A nanobody against a DUF6634 family protein from Rhodobacterales

The starting design was a 118-residue nanobody that met its target, a DUF6634 family protein, through all three CDR loops.

Target sequence: MTSRSFELGISGPTSDDLKNAPTISPWIAIRDPEYGGAILVGMQTGHPTLRGPLISTSRLCGIDASRTWARTVSRWYRLNDPATADNLTERLGRKAAGLRARALEFSELQALIAEDLVREGLKDV

Starting nanobody: EVQLVESGGGLVQAGGSLRLSCAASGSILSNSWLRWYRQAPGKQRELVASIDNADNINYVDSVKGRFTISRDNAENTLYLQMNSLKPEDTAVYYCWDFLSWILFGEYWGQGTQVTVSS

Structure prediction before any mutation:
């Protein structure tokens, strides 16, 4: 886990960074049960040749306060619709209820990222 | 209920090759966080290969250079290409999908038997 991705999450993306970034819609944040921290789950779009494949991201390093972008360890994402009961069930069937039950509140998500920033030496306690 | 279905196993001579497949019924596999495990008789199930959530691919040392994990997003299928097979690769092989694991608890499909004769 490199601190560069966390630094990028603090500074945010340029327009060039987002130009070709994949989009997740709908999206939902959950705690990573294996390694801790937060991840996003949702339907990736922006690949003209792939049928909206389900994705779970690497650890979330930063997220826009207005929820329009996210930075993970590996890449930028544009964020569109957050998950709701309707849009998630349409796409995921039986997995939707389990994901909704594990959903992080936005403040919990921000707190998990802040804990990681402290661990990386990028934020004071 | 999601069910993982493994296939492609069989009996093969040492030095031979097999390609295993995994699909999920009733849902789709995630784009990443996919793994293959194997379990030999009398042993614990062990990790063989993984595609993690940062698109890193990892292998247990005993299969590096011989096995290749991949997925086909259009077919929603995970693969394990196994080359230069050895008798110690004999096991039942299981796939693993992160979302199935965290949502439905610990469960495994029937797996697919790989038997490598000398």
């Amino acid at each position: 886990m490199t601190s560069r991705s966390f630094e990028l999450g603090i500074s945010g993306p340029t327009s060039d960074d987002l130009k070709n970034a994949p989009t997740i819609s709908p999206w939902i944040a959950i705690r990573d049960p294996e390694y801790g921290g937060a991840i996003l789950v949702g339907m990736q779009t922006g690949h003209p040749t792939l049928r909206g494949p389900l994705i779970s991201t690497s650890r979330l390093c930063g997220i826009d306060a207005s929820r329009t972008w996210a930075r993970t360890v590996s890449r930028w994402y544009r964020l569109n619709d957050p998950a709701t009961a309707d849009n998630l069930t349409e796409r995921l069937g039986r997995k939707a209820a389990g994901l909704r039950a594990r959903a992080l509140e936005f403040s919990e998500l921000q707190a998990l990222i802040a804990e990681d920033l402290v661990r990386e030496g990028l934020k004071d306690v | 209920e999601v069910q993982l279905v493994e296939s492609g196993g069989g009996l093969v001579q040492a030095g031979g090759s097999l390609r295993l497949s995994c699909a999920a019924s009733g849902s789709i596999l995630s784009n990443s966080w996919l793994r293959w495990y194997r379990q030999a008789p009398g042993k614990q199930r062990e990790l063989v290969a993984s595609i993690d959530n940062a698109d890193n691919i990892n292998y247990v040392d005993s299969v590096k250079g011989r096995f290749t994990i991949s997925r086909d997003n259009a077919e929603n299928t995970l693969y394990l290409q196994m080359n230069s097979l050895k008798p110690e690769d004999t096991a039942v092989y299981y796939c693993w999908d992160f979302l199935s694991w965290i949502l439905f608890g610990e469960y495994w499909g029937q797996g697919t038997q790989v038997t490598v004769s000398s």

All structures and outcomes here were computed, so every statement about binding is a prediction from a modeled interface, not a measurement. Numbering runs sequentially along each chain rather than by an antibody scheme, and residues are the nanobody's unless marked as the target's.

In CDR1, W33 lay against target D32 and I39, and R35 formed a salt bridge with target E34. N53 of CDR2 touched target T57. In CDR3, F98 and L99 covered a largely nonpolar patch on the target's strands, while I102, L103 and F104 reached its helical residues K95 and R102. Each variant was made from the working design, the best so far, and compared with it.

1. I28V+L103Y. I28 of CDR1 grazed target L54, and L103 rested on target K95. The variant ranked worse. It had no reliable pose, so its contacts could not explain the result, though the larger, more polar tyrosine may have fitted poorly beside the helix.

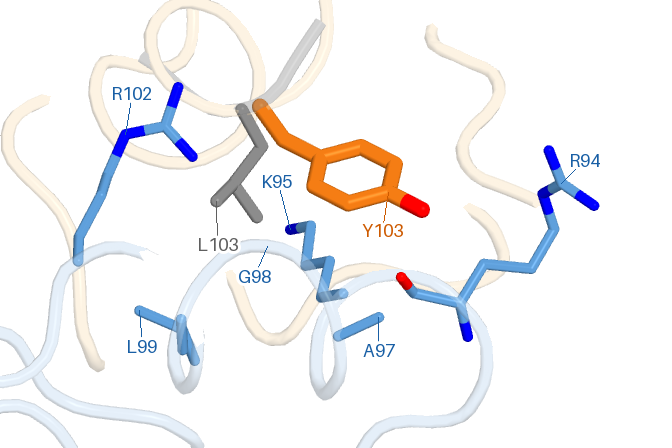
L103Y laid onto the earlier pose near target K95, L99 and R102, with the old side chain gray, the new one orange and target residues blue. Throughout, dashed lines are the polar contacts of just the one model drawn; the text goes by what most predictions agree on, which may be fewer bonds.

2. R35T+D97T. R35 paired with target E34, whereas D97 of CDR3 had no lasting contact. These mutations were predicted to weaken binding. No dependable pose emerged, but threonine is short and uncharged, making loss of the salt bridge a plausible cause.

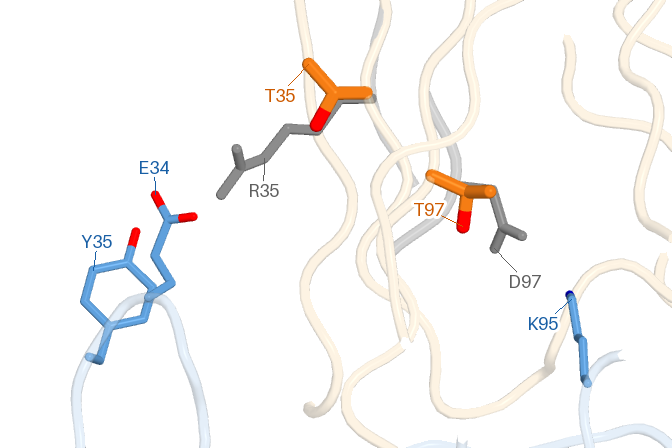
R35T+D97T laid onto the earlier pose near target E34, Y35 and K95.

3. N31Y+N53R. N31 of CDR1 brushed target L54 and I55, and N53 touched target T57. The ranking hardly moved. Y31 only skimmed target L50, while R53 formed a salt bridge with target D32 and lay along target I39 and S56 to S58. W33 lost target I39, which may have offset that gain.

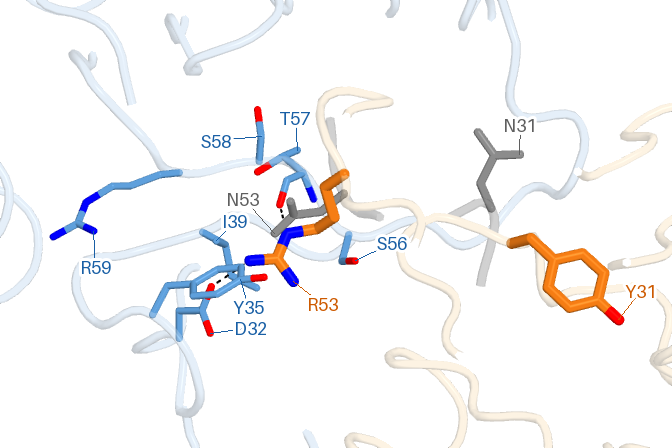
N31Y+N53R with target D32, I39 and S56 to R59.

4. L29Q+L99F. L29 of CDR1 made no steady contact, and L99 sat on target L54. Predicted binding was essentially unchanged. F99 kept the same partner, and Q29 scarcely reached the target. The pose shifted, bringing F98 onto target V41 but taking F104 off target K95, in what seemed an even trade.

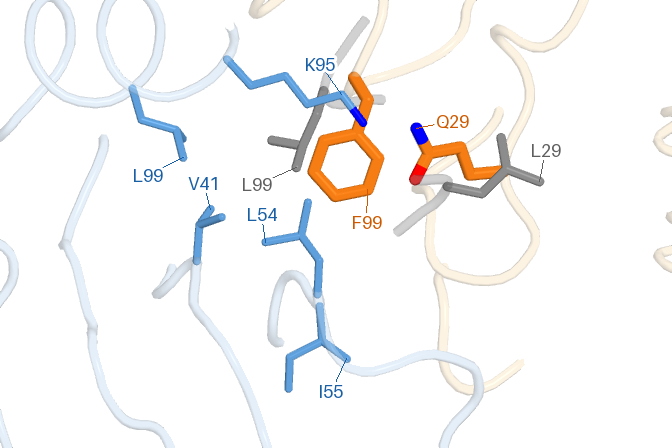
L29Q+L99F with target V41, L54, I55 and K95.

5. S27N+I28V. In CDR1, S27 had no stable partner and I28 just reached target L54. This variant ranked level with the working design. Neither new residue engaged the target, suggesting that this stretch contributed little.

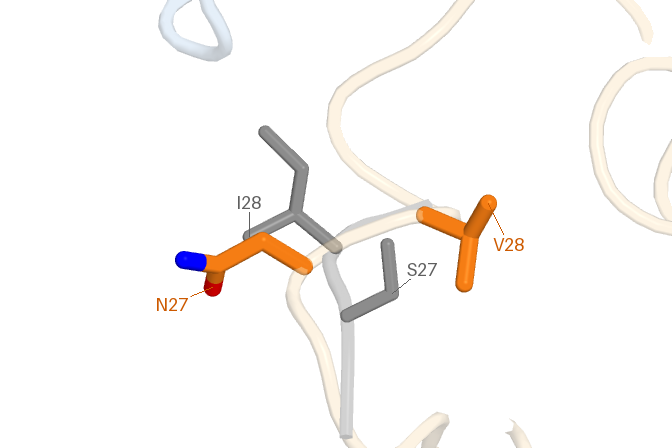
S27N+I28V with the old nanobody laid onto the new pose and no target residue close enough to draw.

6. L29Q+S100F. Neither L29 nor S100 of CDR3 was in regular contact with the target. The pair made little difference to predicted binding. In a shifted pose Q29 settled against target G52, but F100 found no partner, so its added nonpolar surface probably went unused.

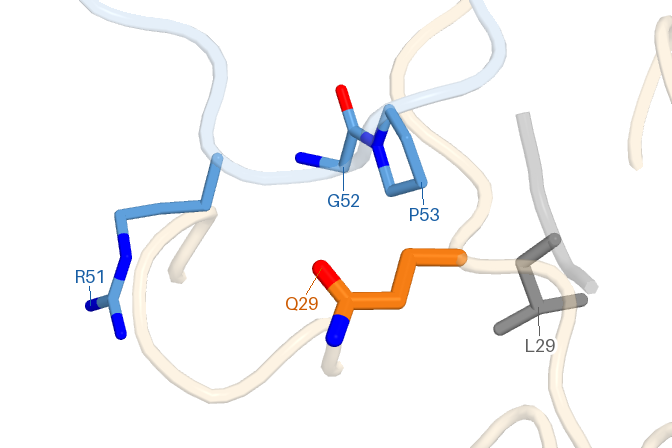
L29Q beside target R51, G52 and P53.

7. F98L+S100V. F98 covered target I30, P33, I39 and S56, while S100 had no steady contact. The variant was predicted to bind far better and became the working design. L98 retained target P33 and I39, and V100 stayed clear of the target. Elsewhere N31 gained target L50, S50 gained target Y35, and the W101 backbone hydrogen-bonded to target R102. The smaller leucine may have let the surrounding loops seat more closely, although valine could also have helped by shaping CDR3.

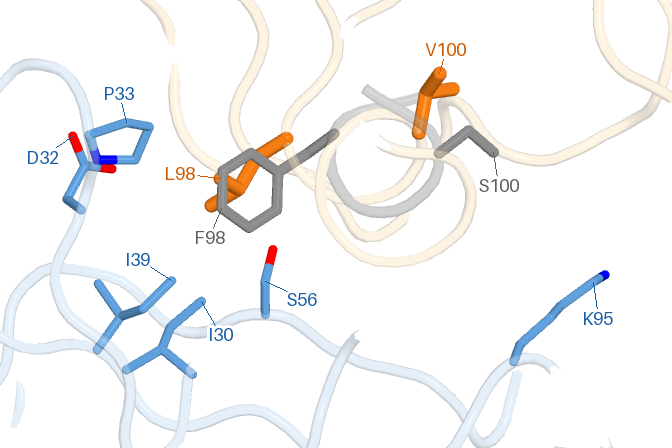
F98L+S100V with target I30, P33, I39 and S56.

8. N31M+I102V. N31 now hydrogen-bonded to the backbone of target G52, L54 and S56, and I102 lay against target I30, V41 and L99. The variant ranked far worse. M31 lost hold of the target, V102 gave up target V41, and the pose moved, pulling framework residues Y37 and L47 off target E34. Methionine cannot reproduce the hydrogen bonds of an amide, making it the likelier cause.

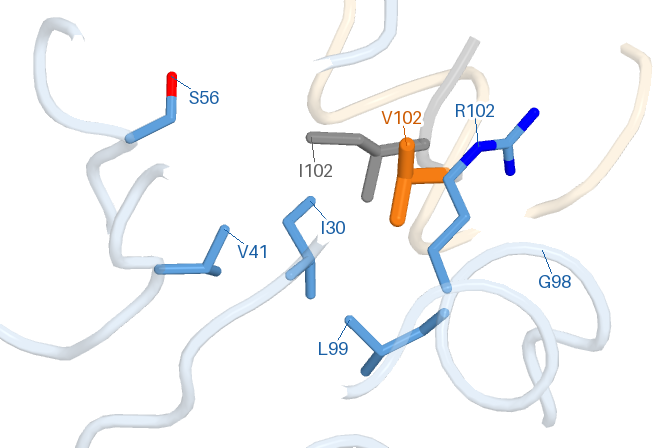
I102V with target I30, V41, L99 and R102.

9. N31D+L98H. N31 held the backbone of the target's loop and strand, and L98 rested on target P33 and I39. Together the mutations were predicted to weaken binding greatly. In an altered pose, D31 paired with target R75, H98 hydrogen-bonded to target D32, and R35 switched from target D32 to E34. These polar contacts apparently could not replace the amide's hydrogen bonds and the leucine's nonpolar fit.

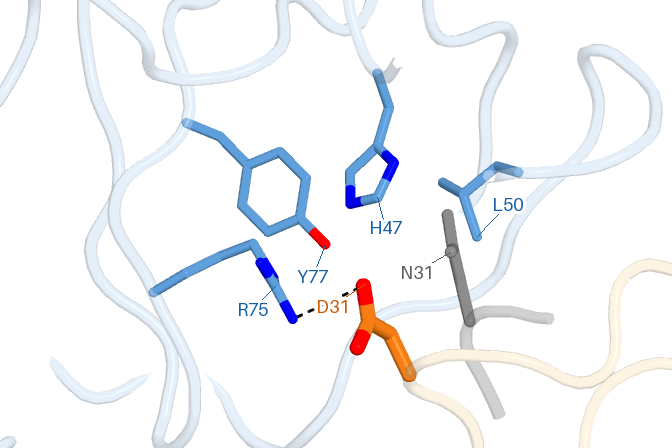
N31D near target H47, L50, R75 and Y77, with the old nanobody laid onto the new pose.

10. S32D+I102G. S32 of CDR1 grazed target S56, while I102 touched target I30, V41 and L99 and bonded through its backbone to target R102. This variant ranked better and was carried forward. D32 hydrogen-bonded to target S56, and G102 kept the bond to target R102 and added one to the backbone of target L99. The nanobody's own L99 reached target V41, although N31 lost hydrogen bonds. Removing the branched side chain may have let CDR3 approach more closely.

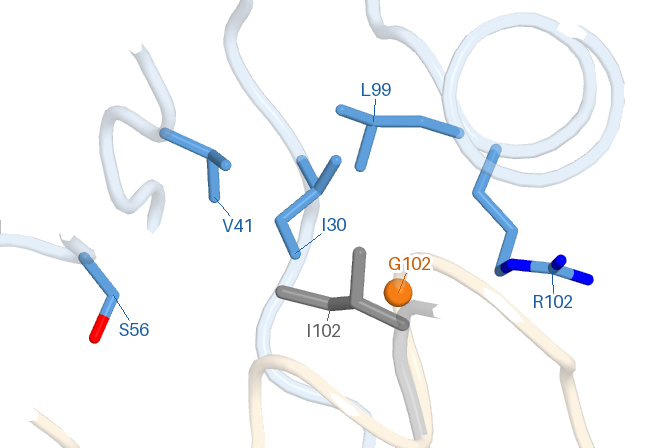
I102G with target I30, V41, L99 and R102.

11. R35A+A54T. R35 formed a salt bridge with target D32 and lay along target E34 and Y35, while A54 of CDR2 skimmed target S74. The ranking was far worse, and no pose could be trusted. As in variant 2, removing the positive charge facing this acidic loop was the likely cost, though neither variant changed R35 alone.

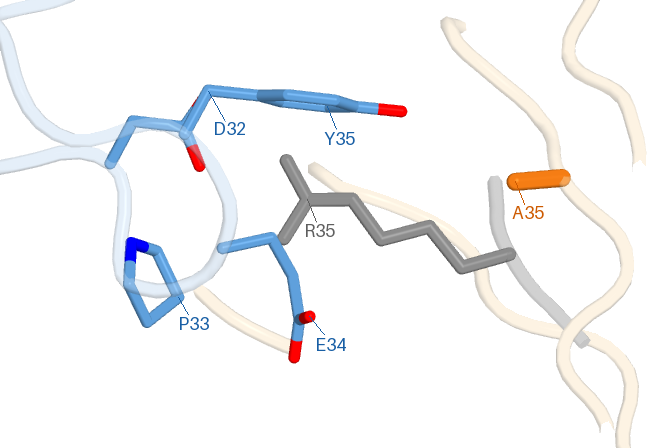
R35A beside target D32, P33, E34 and Y35.

12. D32S+G102A. D32 hydrogen-bonded to target S56, and the G102 backbone bonded to target L99 and R102. The mutations were predicted to strengthen binding, giving a new working design. A102 kept the bond to target R102, S32 only brushed target S56, and N31 recovered its hydrogen bonds. With serine restored, this design differed from variant 7 only at position 102, so alanine there outranked isoleucine. It may have left room while making the loop less flexible than glycine would.

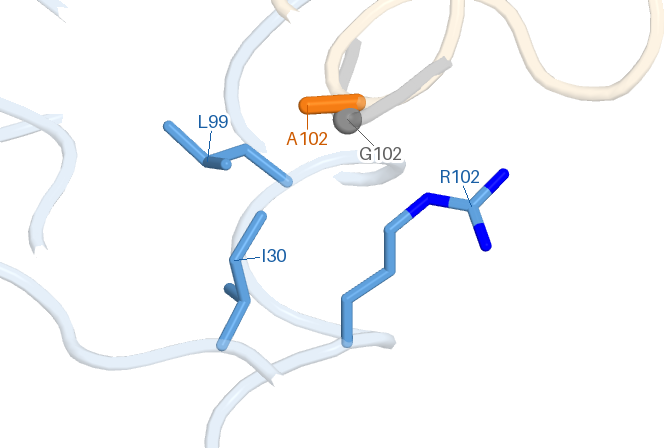
G102A with target I30, L99 and R102.

13. S32E+L99A. S32 lightly touched target S56, while L99 spanned target V41, L54, I55 and S56. The variant was predicted to bind far worse. E32 formed a salt bridge with target R75 and hydrogen bonds to target H47, S58 and Y77, but A99 hardly reached the target and N31 lost its bonds to target R51, G52 and L54. The new polar network seemingly did not repay those losses.

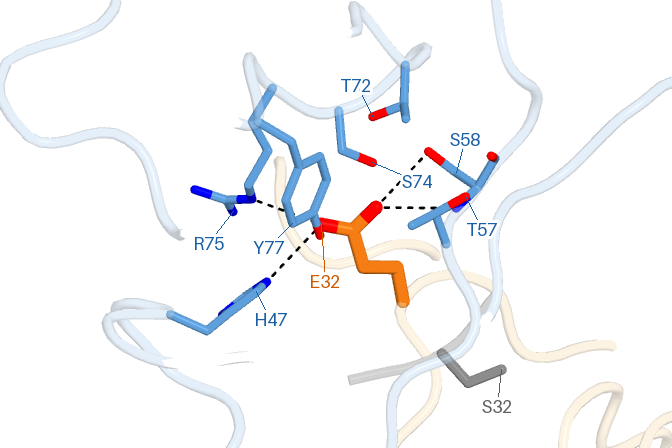
S32E near target H47, S58, R75 and Y77, with the old nanobody laid onto the new pose.

14. N58L+L98Y. N58 of CDR2 grazed target Y35, and L98 sat on target I39. This pair ranked far worse. L58 made no lasting contact, whereas Y98 spread over target I30, D32, P33, I39 and S56 and bonded to the backbone of target R31. Meanwhile W33 and S50 lost contacts with target Y35, and L47 left target E34. A ring at position 98 may have gained contacts at its neighbors' expense.

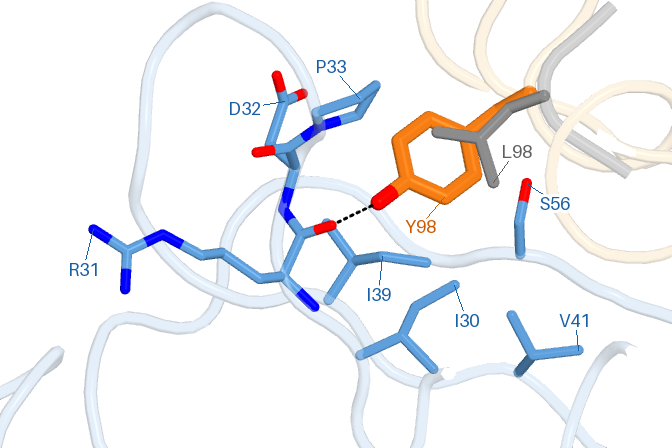
L98Y with target I30 to P33, I39 and S56.

15. N56T+L99F. N56 of CDR2 hydrogen-bonded to target S74, and L99 covered target V41 and L54 to S56. Binding was predicted to be weaker. T56 lost the hydrogen bond, and F99 kept the strand but missed target V41. Phenylalanine had been tolerated in variant 4, so the cost may have come from T56 or from a V41 contact that leucine had not made then.

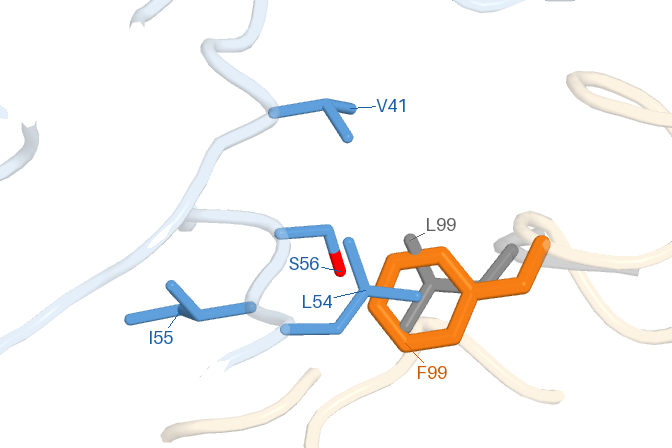
L99F with target V41, L54, I55 and S56.

16. S32Y+D52H. S32 just reached target S56, and D52 of CDR2 rested on target S58. The variant ranked worse. Y32 added no real contact, while H52 touched target T57 and bonded to the backbone of target S56. W33 lost target Y35 and I39, suggesting that the added bulk had displaced it.

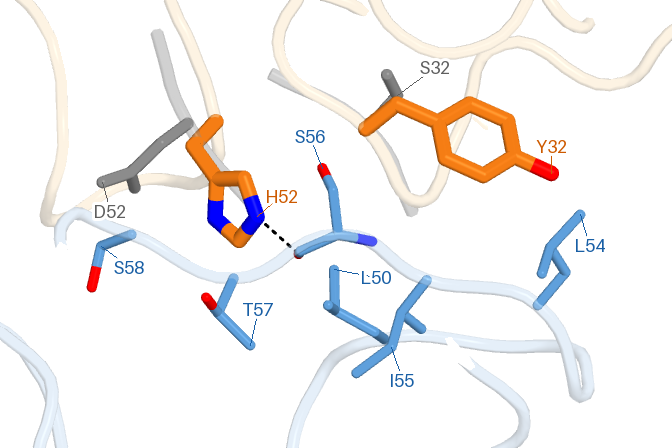
S32Y+D52H with target L50 and L54 to S58.

17. W33Y+L99N. W33 lay against target Y35, I39, S58 and R59 and bonded through its backbone to target S56, while L99 covered target V41 and L54 to S56. Much weaker binding was predicted. Y33 kept only target Y35 and the backbone bond. N99 hydrogen-bonded to target S56 but left target V41 and I55. Both mutations reduced nonpolar coverage, and either could have been responsible.

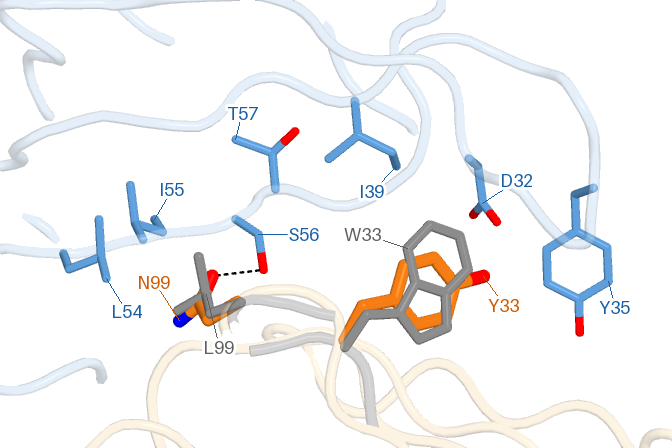
W33Y+L99N with target Y35, I39 and L54 to T57.

The best design overall was variant 12, which carried F98L+S100V+I102A relative to the start. It ranked far better than the starting nanobody, and its interface was modeled with confidence.

Final nanobody: EVQLVESGGGLVQAGGSLRLSCAASGSILSNSWLRWYRQAPGKQRELVASIDNADNINYVDSVKGRFTISRDNAENTLYLQMNSLKPEDTAVYYCWDLLVWALFGEYWGQGTQVTVSS

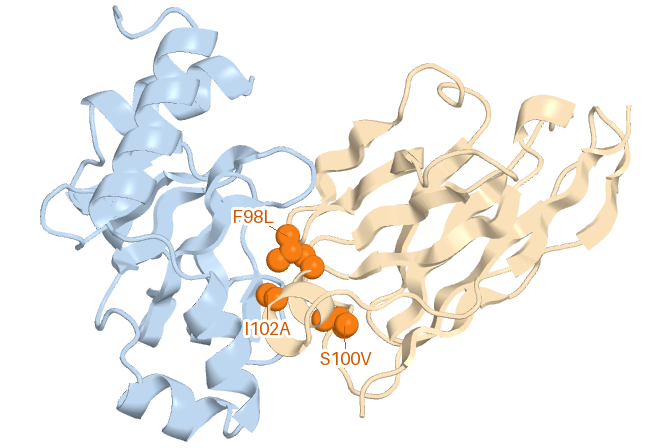
The final complex, with the target pale blue, the nanobody pale orange and side chains that differ from the start as orange spheres.

Because mutations came in pairs, most preferences at single positions remained inferences. The predictions favored leucines at 98 and 99 over the nonpolar patch of target I39, V41, L54 and I55. They favored a small residue at 102, best of all alanine, with the CDR3 backbone bonding to target R102 and with L103 and F104 resting on target K95. In CDR1 they favored an amide at 31 for the backbone of target R51 to S56, a broad tryptophan at 33, and a positive arginine at 35 facing target D32 and E34. Around these, Y37, L47 and S50 held target E34 and Y35, and N56 bonded to target S74.

The predictions argued against rings at 98, small or polar residues at 99, long or bulky side chains at 32, and removal of the charge at 35. Extra contacts by one residue brought no predicted benefit when they came with losses at these anchors.